The starting design is a nanobody against a cytoplasmic protein from Pseudomonas, or possibly one domain of it.

Target: MQHFRVIVQLHRAYWCQFDIEHAAAEHALADVVRRFPEGEGYTLDIQRKTGERRLLESTPDGIRLLYAQGMFAKT

Starting nanobody: EVQLVESGGGLVQAGGSLRLSCAASGFTVSNNNVYWYRQAPGKEREWVAAIFGKDLTLYADSVKGRFTISRDNSKNTVYLQMNSLKPEDTAVYYCNVAVERSDGFSDNYWGQGTQVTVSS

Modelled complex:
Amino acid sequence: MQHFRVIVQLHRAYWCQFDIEHAAAEHALADVVRRFPEGEGYTLDIQRKTGERRLLESTPDGIRLLYAQGMFAKT
Amino acid sequence: EVQLVESGGGLVQAGGSLRLSCAASGFTVSNNNVYWYRQAPGKEREWVAAIFGKDLTLYADSVKGRFTISRDNSKNTVYLQMNSLKPEDTAVYYCNVAVERSDGFSDNYWGQGTQVTVSS
Repeated sequence: MQHFRVIVQLHRAYWCQFDIEHAAAEHALADVVRRFPEGEGYTLDIQRKTGERRLLESTPDGIRLLYAQGMFAKT
Repeated sequence: EVQLVESGGGLVQAGGSLRLSCAASGFTVSNNNVYWYRQAPGKEREWVAAIFGKDLTLYADSVKGRFTISRDNSKNTVYLQMNSLKPEDTAVYYCNVAVERSDGFSDNYWGQGTQVTVSS
């Protein structure tokens, strides 16, 4: 499963961001690119999830996940 | 001086092929986002194809399977290979490059456009 993060700027200012997590994520990305055209002042930064940073705790009951943060890199 | 120069447009019969070029000077196209747009008379400009970063290529549904965007970093040039052309592909084609600045924002550069006319 592919996981992308899209960071959208409008007129050189942060506008919004969202994640796409889908087996057909590239099709969804194409739709996003169509809807946020450069001619209307949008700029897109598309990042790909490369991994996760995790903090684990060892307890008498086993391993517990305390924290997970996605790691993203530009495509 | 920063410049984008499109070329390769022309008149072609339906079913034919053309390759558009977009040559950049004053900045590099590698690792930057590159787009092709087109605008037919009386219509709004529409997105056609893009390269994001190093190698993510995306296409509008209307051209997927027929058009291929590519980049030659040694020539600092982006291409749009257009196969199986249809009269509906008739438009002025524009390239656009989003060049990332050190502050994290991008400057967008546009070419002048190149006319593609597909006759039946």

Numbering runs sequentially along each chain, with no antibody scheme. The nanobody's CDR2 and framework Trp47 cover a target helix and the neighboring strand, CDR3 reaches target Arg12, and several side chains gather around target Glu38. Nothing here is measured in a lab: the structures are modelled, and each effect is judged from the predicted interface. Every round starts from the template, meaning the best design so far.

## Round 1: D107N

Asp107 in CDR3 forms a salt bridge with target Arg12. Swapping it for asparagine leaves predicted binding about the same, so the template stays. Asn107 still hydrogen bonds to the arginine, which suggests a neutral partner is enough.

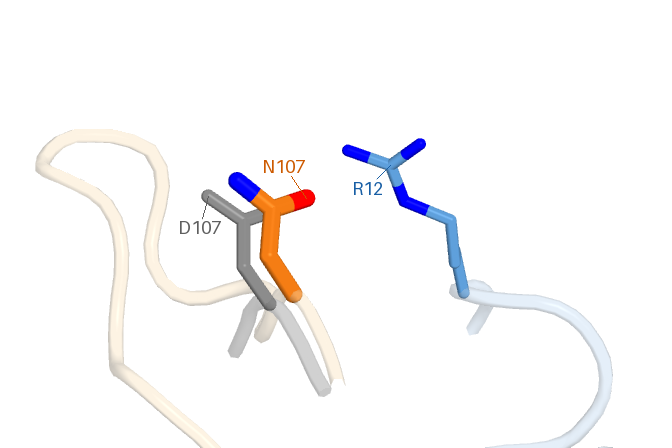
D107N beside target Arg12, with the old side chain gray, the new one orange and target residues blue. Throughout, dashed lines are the polar contacts of just the one model drawn; a bond that most other predictions lack is treated as absent in the text.

## Round 2: A98S

Ala98 in CDR3 only grazes target Glu38. Serine is predicted to improve binding and enters the template. It lightly brushes target Glu38 and Thr43. A small hydroxyl may suit these polar surroundings, though no new hydrogen bond explains the gain.

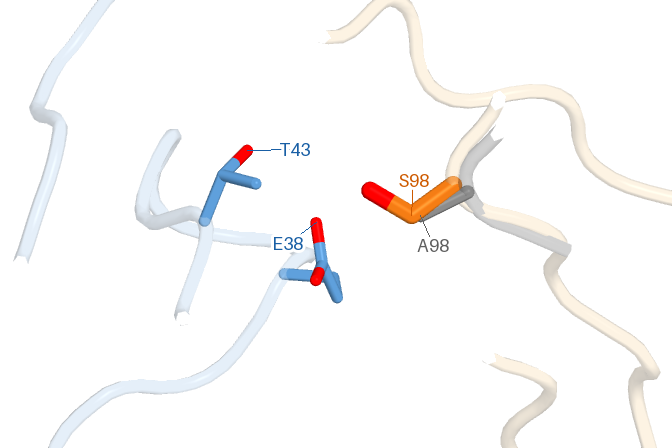
A98S with target Glu38 and Thr43.

## Round 3: N33D

Asn33 in CDR1 hydrogen bonds to the backbone of target Leu44. The change is predicted to impair binding. Asp33 trades that bond for a salt bridge with target Lys74, and binder Tyr35 loses hold of target Glu38. The strand edge probably wants a hydrogen bond donor, which aspartate lacks.

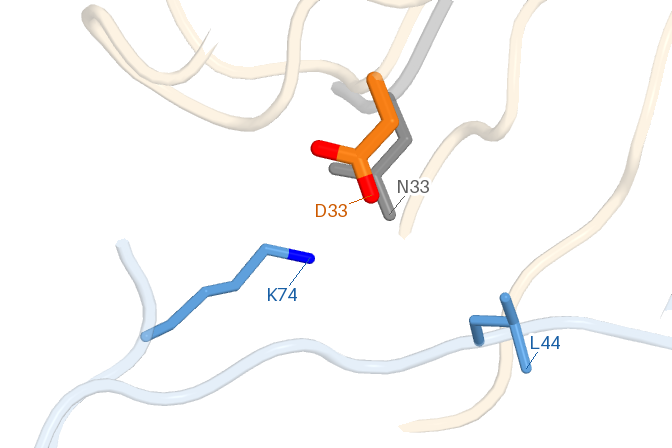
N33D with target Leu44 and Lys74.

## Round 4: Y35F+S98D

Tyr35 in CDR1 rests against target Glu38 and hydrogen bonds to it, while Ser98 sits just within reach of target Glu38 and Thr43. Together the changes are predicted to impair binding severely, leaving no reliable pose. Removing a donor and adding an acid beside a glutamate could both contribute.

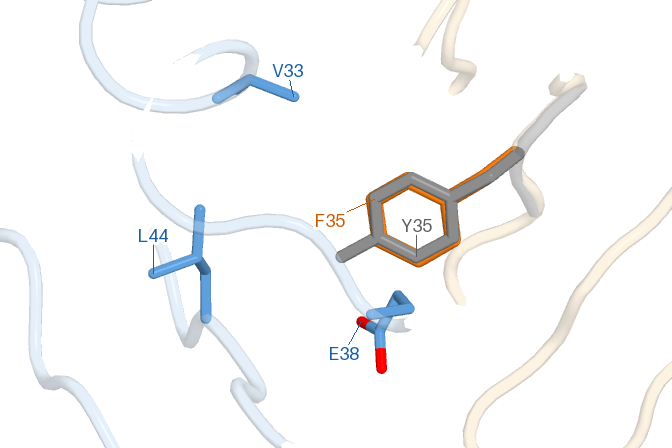
Y35F laid onto the template's pose, with target Val33, Glu38 and Leu44.

## Round 5: K54S+S98A

Lys54 in CDR2 makes a backbone-to-backbone hydrogen bond with Thr75, the target's last residue, and Ser98 skims target Glu38 and Thr43. This pair is predicted to impair binding. Ser54 adds contacts with target Thr75, but binder Phe52 and Leu56 lose theirs. Undoing the serine from round 2 may account for some or all of the drop.

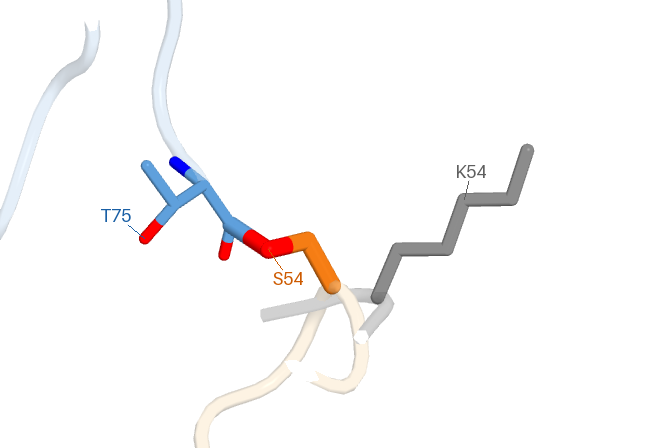
K54S beside target Thr75.

## Round 6: L56W+S98H

Leu56 in CDR2 lies against target Ile46 and Thr75, and Ser98 is at the edge of target Glu38 and Thr43. A large impairment of binding is predicted, with no dependable placement of the nanobody. Both replacements are bulkier, so crowding at either site is plausible.

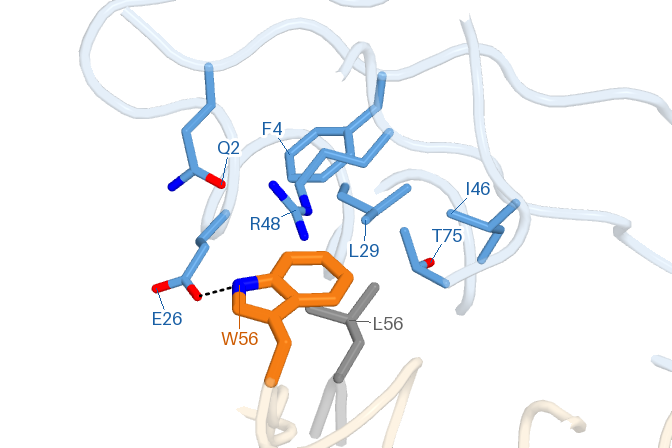
L56W among target residues including Phe4, Ile46, Arg48 and Thr75.

## Round 7: L56I

Here Leu56, next to target Ile46 and Thr75, changes alone. Isoleucine is predicted to impair binding. It keeps target Thr75 but meets Phe4 and Arg48 in place of Ile46. The two side chains are the same size, so branching nearer the backbone is the likely problem.

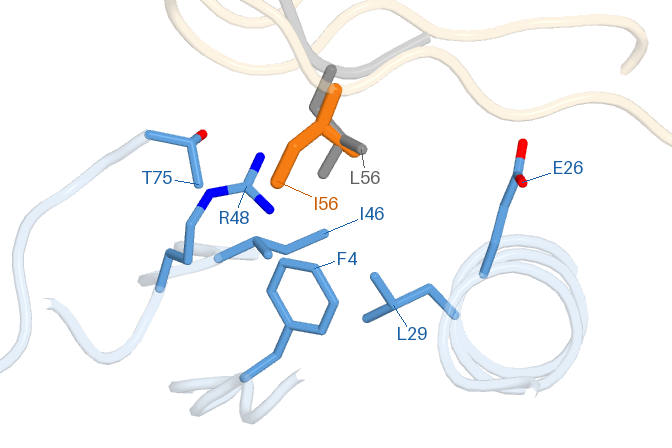
L56I with target Phe4, Ile46, Arg48 and Thr75.

## Round 8: N33G+F105Y

Asn33 bonds to the backbone of target Leu44, and Phe105 in CDR3 covers target Gln9, Arg12 and Ala13. The combination is predicted to impair binding. Gly33 makes no lasting contact, Tyr105 keeps only target Arg12, and CDR2 loses backbone bonds to target Thr75. The missing donor would fit round 3, but the tyrosine may share the blame.

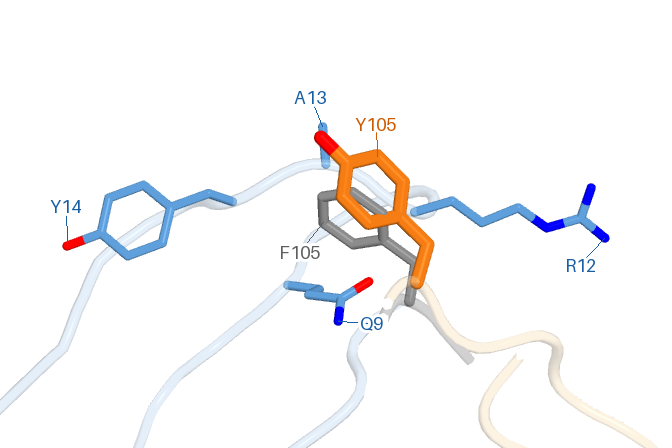
F105Y with target Gln9, Arg12, Ala13 and Tyr14.

## Round 9: L58F+F105Y

Leu58 in CDR2 leans on Glu26 and Leu29 of the target helix, while Phe105 lies over target Gln9, Arg12 and Ala13. These changes are predicted to impair binding sharply, and no trustworthy pose emerges. Extra bulk at two separate patches may be hard to accommodate.

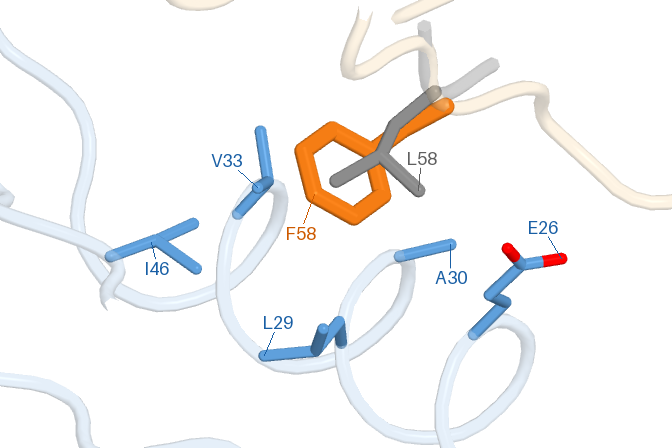
L58F near target Glu26, Leu29, Ala30, Val33 and Ile46.

## Round 10: L56R+S98R

Leu56 contacts target Ile46 and Thr75, and Ser98 is in light contact with target Glu38 and Thr43. Two arginines are predicted to impair binding heavily, and the model cannot settle on a complex. Arg56 would bring charge to a greasy patch near target Arg48, and Arg98 may be too long despite the nearby glutamate.

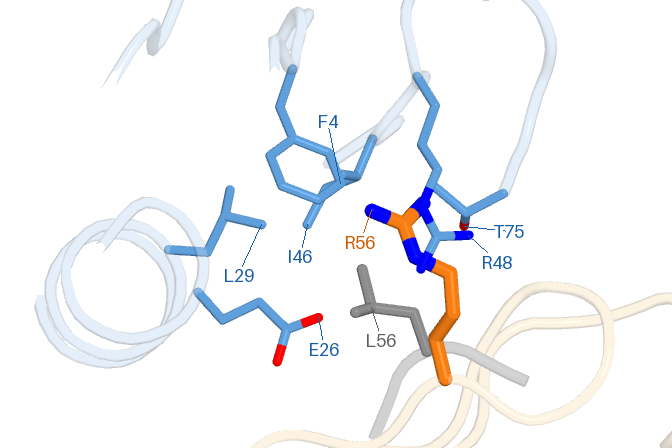
L56R laid onto the template's pose, with target Phe4, Ile46, Arg48 and Thr75.

## Round 11: S30D+N108S

Ser30 in CDR1 has no regular target contact, and Asn108 in CDR3 hydrogen bonds to target Glu38 and Thr43. The pair is predicted to improve binding, and both join the template. Asp30 stays clear of the target, while Ser108 keeps only the bond to Glu38. These contacts do not explain the gain or show which change provides it.

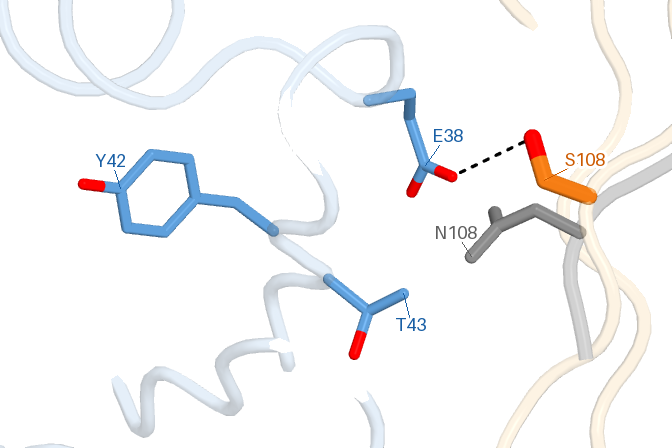
N108S with target Glu38, Tyr42 and Thr43.

## Round 12: K54R

Lys54 holds target Thr75 through a main-chain hydrogen bond. Arginine makes no real difference to predicted binding, and the template keeps lysine. The bond persists, as one might expect for a contact that does not use the side chain.

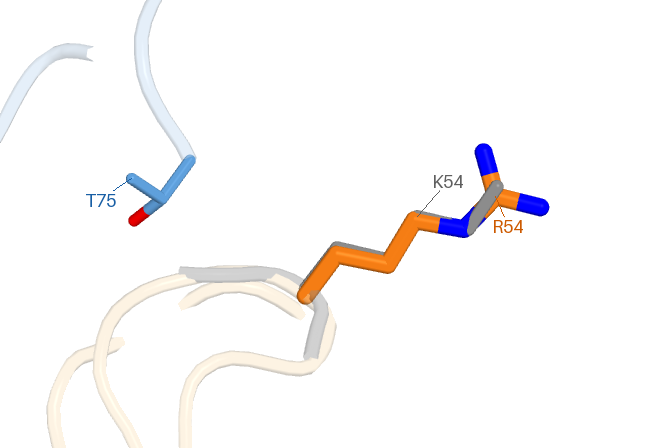
K54R beside target Thr75.

## Round 13: F52G+L58V

Phe52 in CDR2 nestles among target Val33, Leu44 and Ile46, with a backbone bond to Thr75, and Leu58 touches target Glu26 and Leu29. Shrinking both is predicted to impair binding greatly. No credible pose remains, probably because so much hydrophobic surface is gone.

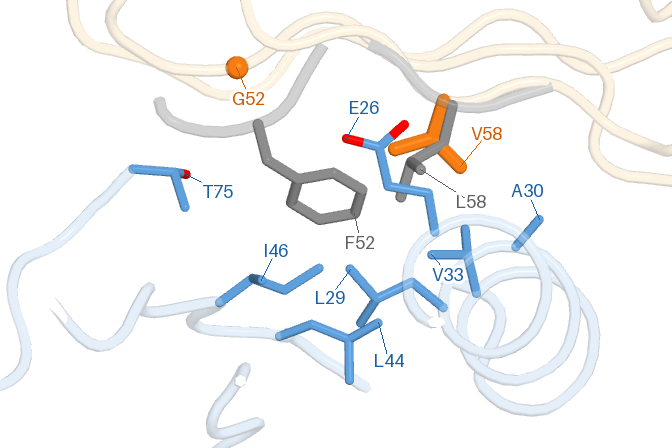
F52G+L58V laid onto the template's pose, with target Glu26, Leu29, Val33, Leu44 and Ile46.

## Round 14: F52R

Now only Phe52 changes, in its site between target Val33, Leu44 and Ile46. Arginine is predicted to impair binding. It touches target Ile46 and bonds to the Leu44 backbone, while binder Asn33 loses its own bond there. A charged, flexible chain seems a poor substitute for a ring on this nonpolar patch.

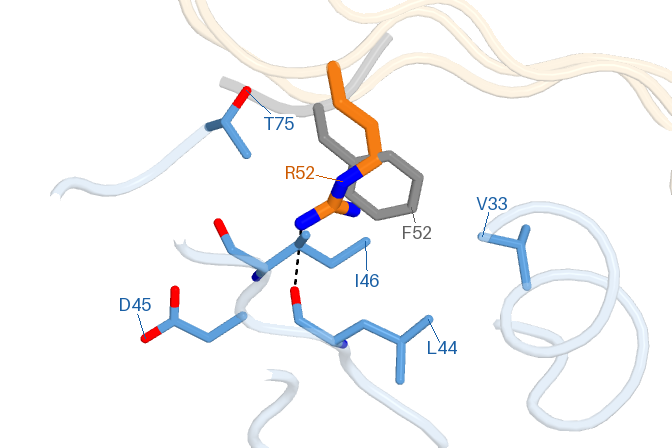
F52R with target Val33, Leu44, Ile46 and Thr75.

## Round 15: L56I+F105G

In this template Leu56 touches target Phe4, Ile46 and Thr75, and Phe105 sits against target Gln9 and Arg12. The changes are predicted to impair binding by a wide margin. Ile56 again exchanges target Ile46 for Arg48, and Gly105 scarcely reaches the target. L56I alone cost less on an earlier template, so losing the ring probably adds to the damage.

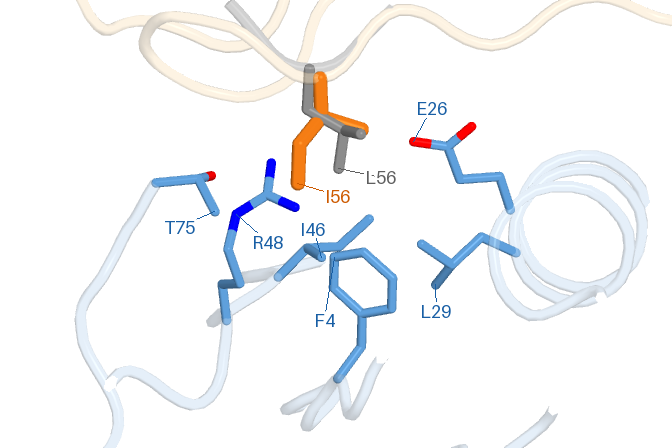
L56I with target Phe4, Ile46, Arg48 and Thr75.

## Round 16: F105H+D107Y

Phe105 rests on target Gln9 and Arg12, and Asp107 pairs with that same arginine. The prediction is strongly impaired binding. His105 retains only target Arg12, and Tyr107 hardly meets it. Unlike the asparagine in round 1, tyrosine supplies no replacement hydrogen bond, though the smaller ring at 105 could matter too.

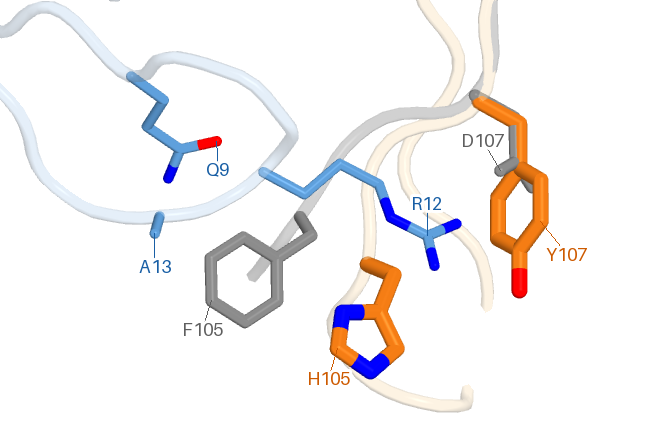
F105H+D107Y with target Gln9, Arg12 and Ala13.

## Round 17: D55G+T57I

In CDR2, Asp55 just brushes target Arg48 and Thr75, and Thr57 has no consistent target contact. These changes are predicted to improve binding and are carried forward. Gly55 makes a backbone-to-backbone bond with target Thr75, and binder Lys54 gains contact with target Lys74, although binder Tyr35 and Phe52 each lose a hydrogen bond. Glycine may let the loop fit the target's tail better, but Ile57 could also help indirectly.

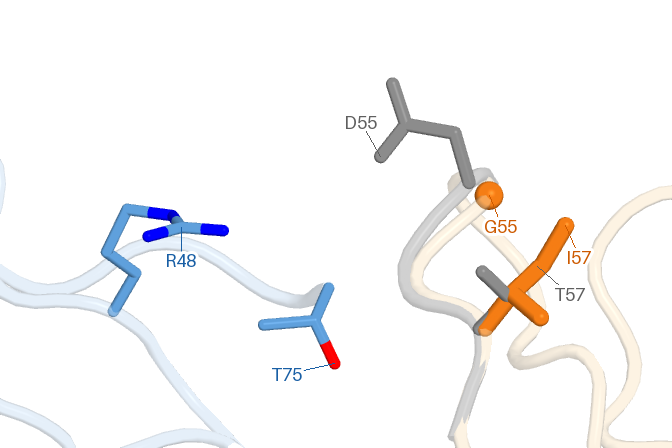
D55G+T57I with target Arg48 and Thr75.

## Round 18: Y35F+L58F

Tyr35 now lies against target Val33 and Glu38 without a hydrogen bond, and Leu58 still meets target Glu26 and Leu29. The two phenylalanines are predicted to impair binding. Phe35 keeps the same neighbors, while Phe58 leaves target Glu26 and spreads over Leu29, Ala30, Val33 and Ile46. Broader contact need not mean better fit, although the lost hydroxyl at 35 may also count.

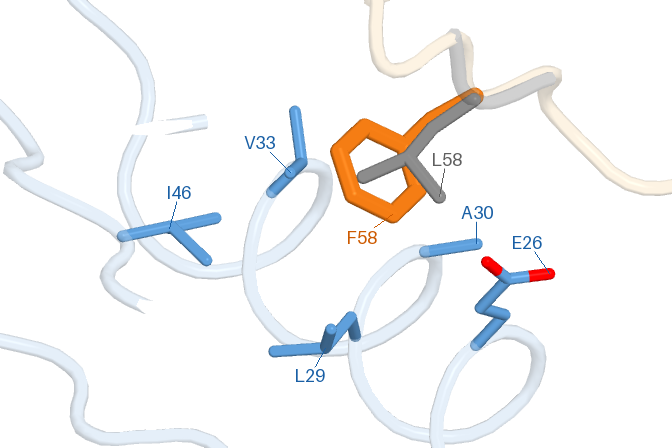
L58F among target Glu26, Leu29, Ala30, Val33 and Ile46.

## What the predictions favor

The best design is the template from round 17, carrying S30D+D55G+T57I+A98S+N108S. It is predicted to bind far better than the start, with a confidently modelled interface.

Final nanobody: EVQLVESGGGLVQAGGSLRLSCAASGFTVDNNNVYWYRQAPGKEREWVAAIFGKGLILYADSVKGRFTISRDNSKNTVYLQMNSLKPEDTAVYYCNVSVERSDGFSDSYWGQGTQVTVSS

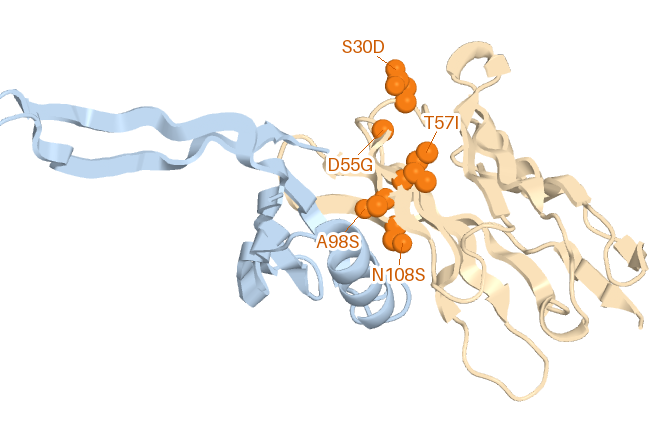
The final complex, with the target pale blue, the binder pale orange and the changed side chains as orange spheres.

The predictions favor hydrophobic cover for the target's helix and adjoining strand: binder Trp47 and Phe52 around target Val33, and Leu58 on target Glu26 and Leu29. Leucine is also preferred at binder position 56. The backbone of binder residues 54 to 56 holds target Thr75, with Gly55 and Ile57 favored as a pair.

The polar contacts call for a donor such as binder Asn33 facing the target Leu44 backbone. Around target Glu38, the favored arrangement has binder Tyr35, Tyr37 and Trp110 alongside small serines at 98 and 108. Target Arg12 suits binder Phe105 plus aspartate or asparagine at 107.

Avoid aspartate at binder position 33, arginine at 52 and isoleucine at 56, each unfavorable alone. Be wary too of bulk or charge at 56 and 98, and of replacing Tyr35, Leu58 or Phe105, though that evidence comes only from combined changes.